Student: The target is small ribosomal subunit protein bS18, from the Terrabacteria group: MSEQNSRPQNSERPQRSRRPQGGPRRRRKVDYIAANHIEFIDYKNTELLERFISERGKILPRRVTGTSAKNQRKVTTAIKRARIMALLPFVTED

The starting antibody Fv, numbered sequentially along each chain, is: VH: QVQLVQSGAEVKKPGSSVKVSCKASGGNFITQRYHWVRQAPGQGLEWIGRIIALIDSINYNQKFKGRATITADKSTSTAYMELSSLRSEDTAVYYCARTDVRIIYYLAYWGQGTLVTVSS VL: QIQLTQSPSSLSASVGDRVTITCSASSSVSSMYWYQQKPGKAPKAWIYYTSRLQSGVPSRFSGSGSGTDYTLTISSLQPEDFATYYCQQYGIPKYTFGGGTKVEIK

Tutor: Every structure and change in binding described here is a prediction rather than a measurement.

Student: What happens in the first round, with VH T31F and VL G91W?

Tutor: Predicted binding is reduced. In the parent sequence, VH T31 rests against target A86, while VL G91 has no consistent contact. The variant cannot be placed reliably on the target. Two large rings may crowd the interface, but either mutation could be responsible, and neither is kept.

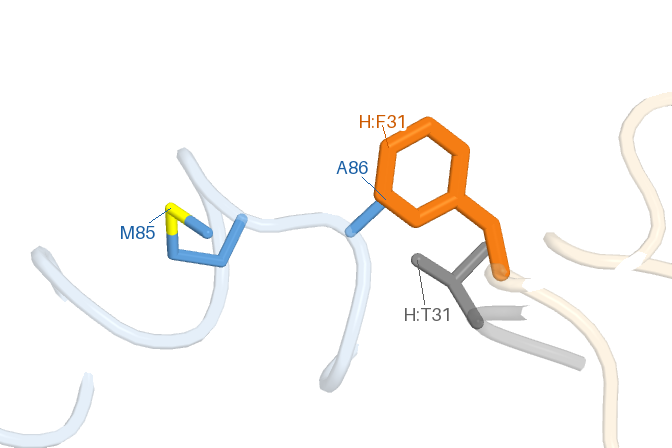
VH T31F, overlaid on the parent's pose near target M85 and A86, with the old side chain gray, the new one orange and target residues blue. These views use one predicted model apiece and draw its polar contacts as dashes; the text goes by what most predictions agree on, which may be fewer bonds.

Student: What about VH R33K with VH I55V?

Tutor: Predicted binding is greatly reduced. VH R33 forms a salt bridge with target E50 and hydrogen-bonds to the backbone of target L87, while VH I55 lies against target K44 and L87. The variant has no dependable pose. Both mutations look conservative, but lysine lacks arginine's broad array of hydrogen-bond donors, and valine is a carbon smaller than isoleucine. Either could loosen the hold around L87.

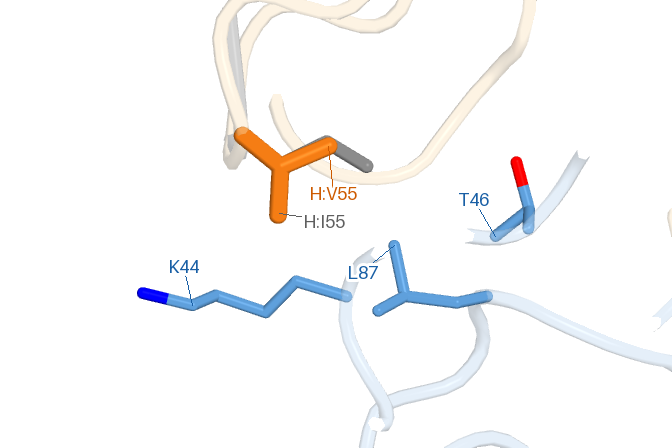
VH I55V, with target K44, T46 and L87.

Student: And VH R50W alone?

Tutor: It reduces predicted binding. The arginine pairs with target E47, whereas the neutral tryptophan finds no lasting contact. VH R33 also loses its hydrogen bond to target L87, and VL Y90 its packing against target E50. The cost probably combines the missing charge pair with a disturbance of other contacts.

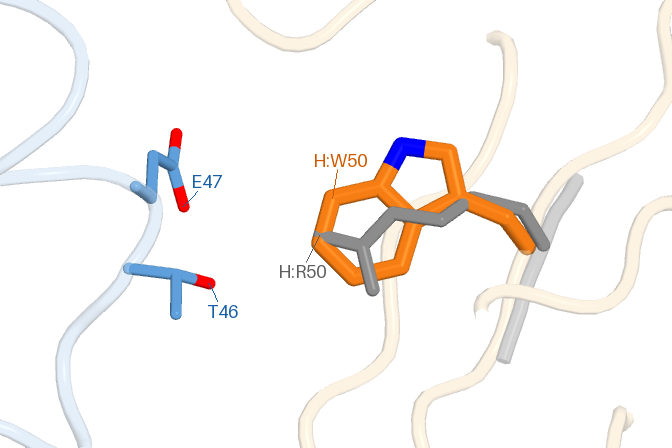
VH R50W beside target T46 and E47.

Student: How does VL Y49R fare?

Tutor: Predicted binding is essentially unchanged. The tyrosine lies along target E55 and R56 and hydrogen-bonds to the E55 backbone. Arginine instead makes a hydrogen bond to target T92 and a salt bridge to D94, but sits near the positive R56. VL Y90 again loses its packing on target E50. Gains and losses seem to cancel, and the tyrosine stays.

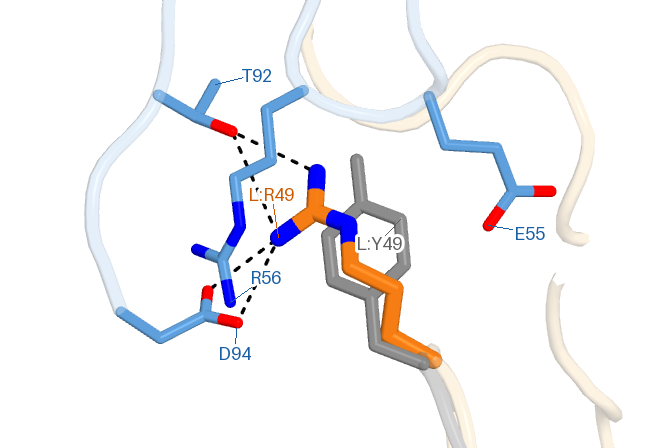
VL Y49R among target E55, R56, T92 and D94.

Student: What does VH I30L do?

Tutor: It improves predicted binding, and this variant becomes the parent sequence. Neither isoleucine nor leucine at this CDR-H1 position touches the target consistently, so the contacts do not explain the gain. Moving the side chain's branch point might help the loop settle, but that is conjecture.

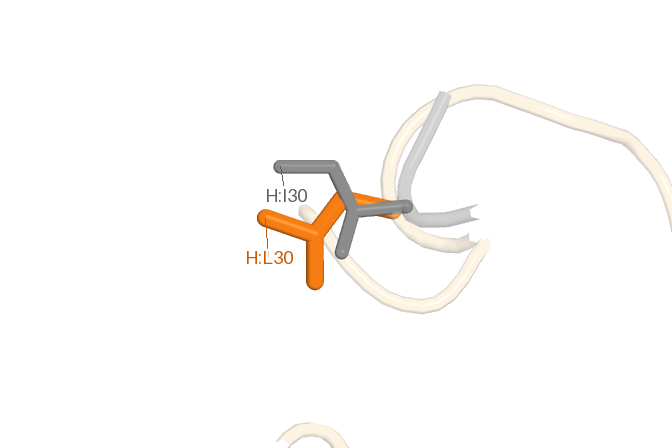
VH I30L, with no target residue close enough to be drawn.

Student: On that parent, what comes of VH I104Y with VL Y33R?

Tutor: Predicted binding stays about level, so neither is carried forward. VH I104, in CDR-H3, touches target E50 and P89. Tyrosine there spreads across target L87, L88 and P89 and hydrogen-bonds to the A86 backbone, while VH Y105 picks up contact with E50. Meanwhile, VL Y33's hydrogen bond to target E55 gives way to a glancing contact from arginine. One mutation may offset the other.

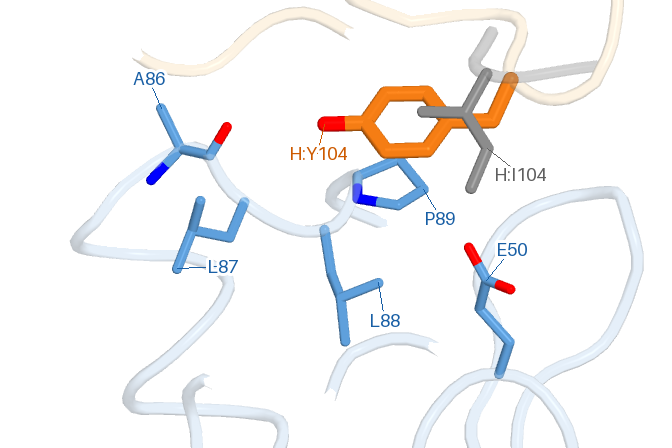
VH I104Y, with target E50, A86, L87, L88 and P89.

Student: And VH R33Y together with VL I92Q?

Tutor: There is a large reduction in predicted binding. The pair removes the charge that VH R33 offers target E50, and puts a polar amide where VL I92 nestles against target E47, E50 and R51. Even charged residues have carbon stretches that suit a hydrophobic neighbor. Both losses could matter, but the variant's placement is too uncertain to read new contacts.

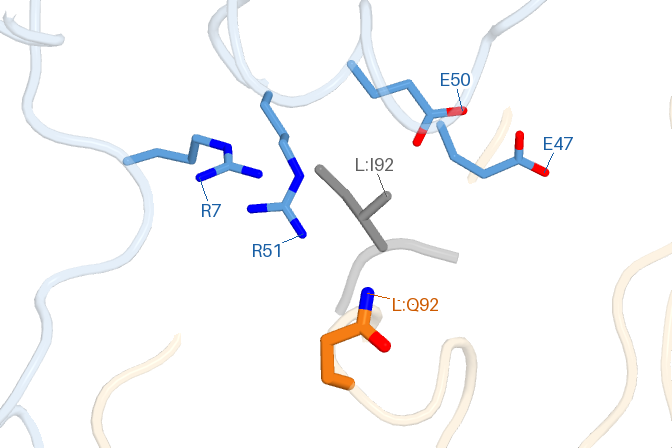
VL I92Q, overlaid on the parent's pose, with target R7, E47, E50 and R51.

Student: How about VH I104V with VL Y33N?

Tutor: Predicted binding is sharply reduced. Valine still reaches target P89 but no longer E50, and asparagine loses the tyrosine's hydrogen bond to target E55. VH Y105 also shifts its contact from E55 to E50. Shortening both side chains plausibly leaves the interface underfilled, though their shares cannot be separated.

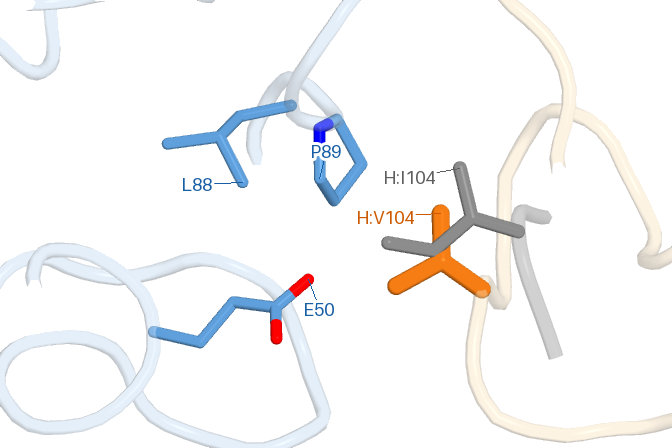
VH I104V near target E50, L88 and P89.

Student: What is the result for VH Y105R?

Tutor: Predicted binding is improved, and the mutation joins VH I30L in the parent sequence. Beforehand, the tyrosine leans on target E55 and hydrogen-bonds to the backbone of S54 and E55. Arginine retains only the packing, while VL S30 gains a hydrogen bond to E55. A positive side chain may suit this acidic spot, although no salt bridge appears in the model.

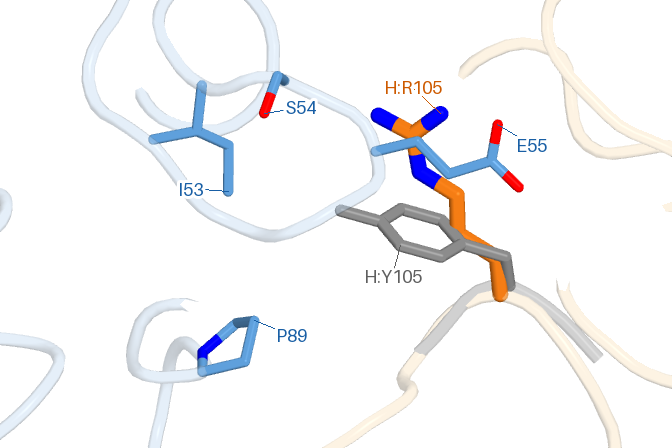
VH Y105R, with target I53, S54, E55 and P89.

Student: And VH V101G?

Tutor: It leaves predicted binding much the same. Valine and glycine both merely graze target P89, so this CDR-H3 side chain seems to contribute little. The salt bridge from VH R50 to target E47, which comes and goes between models, reappears without a clear benefit. The valine remains.

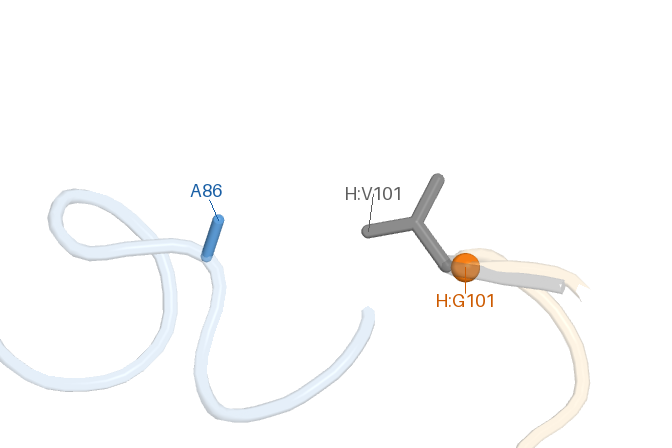
VH V101G, with target A86.

Student: What happens when VH R33Y is combined with VH R105Y?

Tutor: Predicted binding is strongly reduced. VH Y33 still hydrogen-bonds to target E50 and the L87 backbone, but cannot form a salt bridge. VH Y105 stays against target E55, while VL S30 loses its hydrogen bond there. Undoing the earlier gain at VH 105 probably accounts for part of the drop, and losing the charge at VH 33 may add to it.

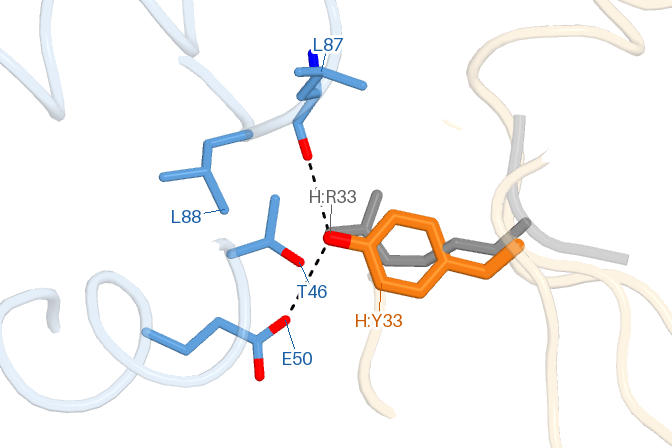
VH R33Y among target T46, E50, L87 and L88.

Student: What about a round with VL Y33W and VL Y95F?

Tutor: The pair improves predicted binding, and both enter the parent sequence. Tryptophan gives up the hydrogen bond to target E55 and only brushes it, while neither ring at VL 95 makes a regular contact. Elsewhere, target E47 gains a salt bridge from VH R50 and a hydrogen bond from VH S57, losing one from VH N59. VL S30 trades its hydrogen bond to E55 for packing. The benefit may be indirect, through how the loops sit, and belongs to the pair as a whole.

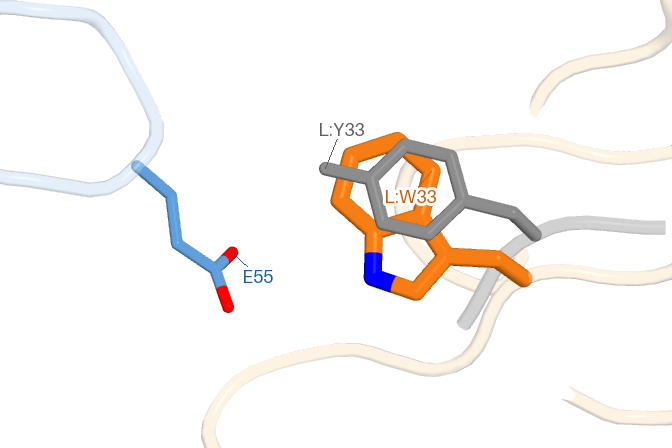
VL Y33W beside target E55.

Student: From there, how do VL W33S and VL Y49L do?

Tutor: Predicted binding is about unchanged, and neither is adopted. Serine loses the tryptophan's faint touch on target E55. Leucine keeps the packing against target E55 and R56, without the backbone hydrogen bond. VH N59 regains its hydrogen bond to target E47, and VH I103 meets target T92, which may compensate.

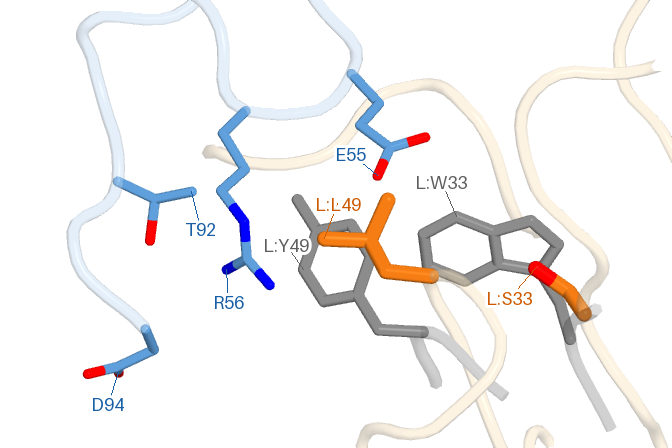
VL Y49L and VL W33S, with target E55, R56, T92 and D94.

Student: What follows from VL S31F?

Tutor: Predicted binding is reduced. This CDR-L1 serine hydrogen-bonds to target E55 through both its backbone and its hydroxyl. Phenylalanine lies against E55 but makes neither bond. A small polar residue appears to serve the glutamate better than a large nonpolar surface does.

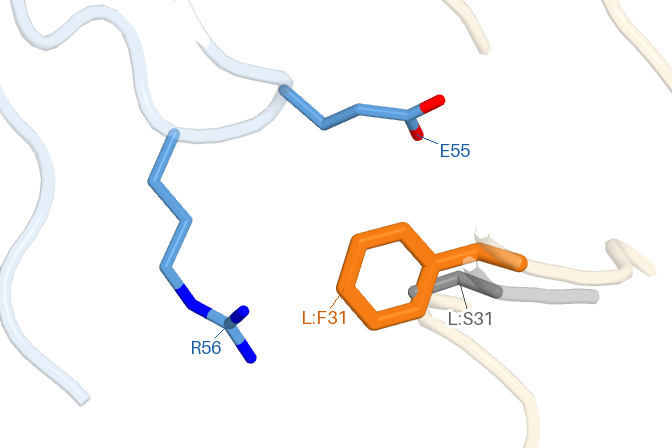
VL S31F near target E55 and R56.

Student: And VH R105Q?

Tutor: There is no clear change in predicted binding, so arginine stays. Glutamine replaces the packing against target E55 with a hydrogen bond to its backbone. Because a neutral residue does about as well, charge alone is unlikely to explain arginine's advantage over tyrosine. A flexible polar side chain may be what suits this position.

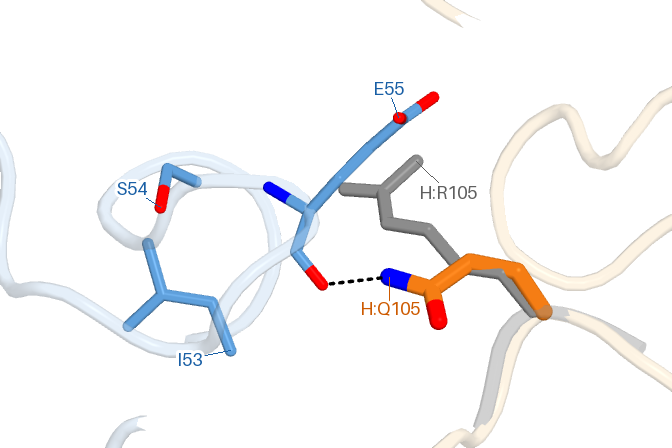
VH R105Q, with target I53, S54 and E55.

Student: How does VL Y48H turn out?

Tutor: Predicted binding is effectively unchanged, and the tyrosine is retained. This framework position has no persistent target contact with either side chain. VL S30 loses its packing against target E55, apparently at little cost.

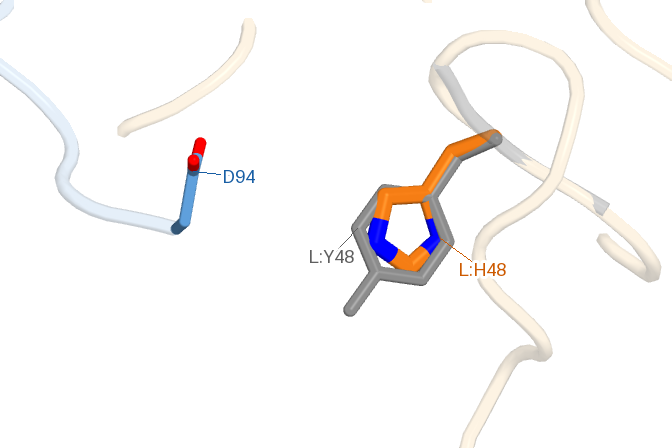
VL Y48H, with target D94.

Student: What about VH R33S with VL I92V?

Tutor: They reduce predicted binding by a wide margin, and no trustworthy pose emerges. Serine has neither the charge nor the reach with which VH R33 links target E50 and L87. Valine offers less surface than VL I92 to target E47, E50 and R51. Every round that replaces VH R33 does far worse, which suggests it matters, although a second mutation always accompanies it.

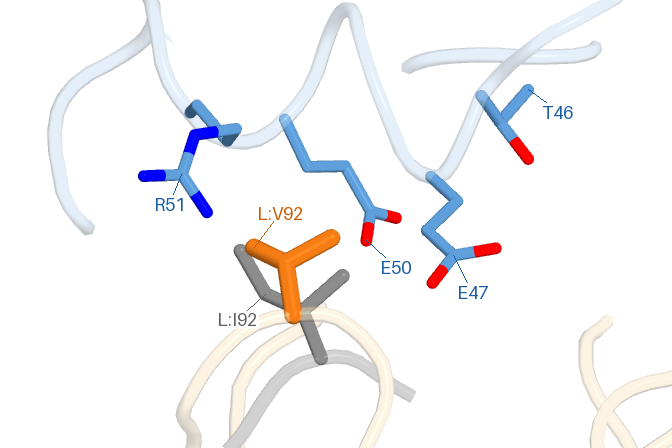
VL I92V among target T46, E47, E50 and R51.

Student: Which variant ranks highest overall?

Tutor: The one carrying VH I30L, VH Y105R, VL Y33W and VL Y95F. Its predicted binding is greatly improved over the start, and its interface is modelled with confidence. Its sequence is: VH: QVQLVQSGAEVKKPGSSVKVSCKASGGNFLTQRYHWVRQAPGQGLEWIGRIIALIDSINYNQKFKGRATITADKSTSTAYMELSSLRSEDTAVYYCARTDVRIIRYLAYWGQGTLVTVSS VL: QIQLTQSPSSLSASVGDRVTITCSASSSVSSMWWYQQKPGKAPKAWIYYTSRLQSGVPSRFSGSGSGTDYTLTISSLQPEDFATYYCQQYGIPKFTFGGGTKVEIK

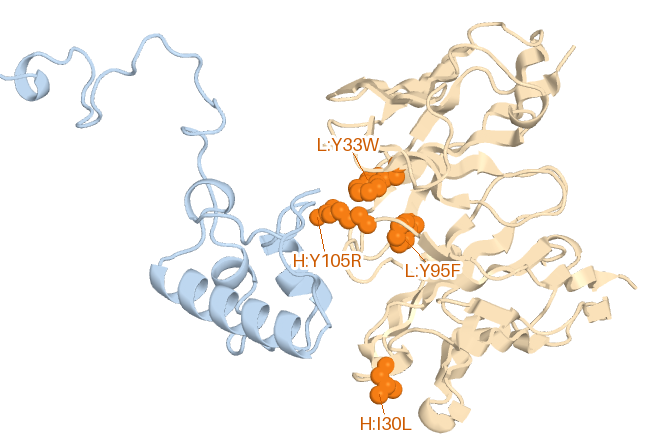
The whole final complex, with the target pale blue, the binder pale orange and side chains that differ from the start as orange spheres.

Student: So what does this target want from a binder?

Tutor: The predictions favor partners for three target glutamates. E50 takes arginine at VH 33 and a hydrogen bond from VL Y90. E47 takes arginine at VH 50, supported by VH S57 and N59. E55 takes a small hydrogen-bonding residue at VL 31 and a flexible polar one, arginine or glutamine, at VH 105.

Around these, the favored designs keep hydrophobic packing: VH I55 against target K44 and L87, VH I104 against E50 and P89, and VL I92 against the helical E47, E50 and R51. They also carry leucine at VH 30 and the VL W33 and F95 pair, despite little direct contact. VH 101, VL 48 and VL 49 tolerate the replacements tried.

The predictions argue against replacing the arginine at VH 33 or VH 50, putting a bulky ring at VL 31, enlarging VH 31 and VL 91 together, or shortening VH 104 and VL 33 together.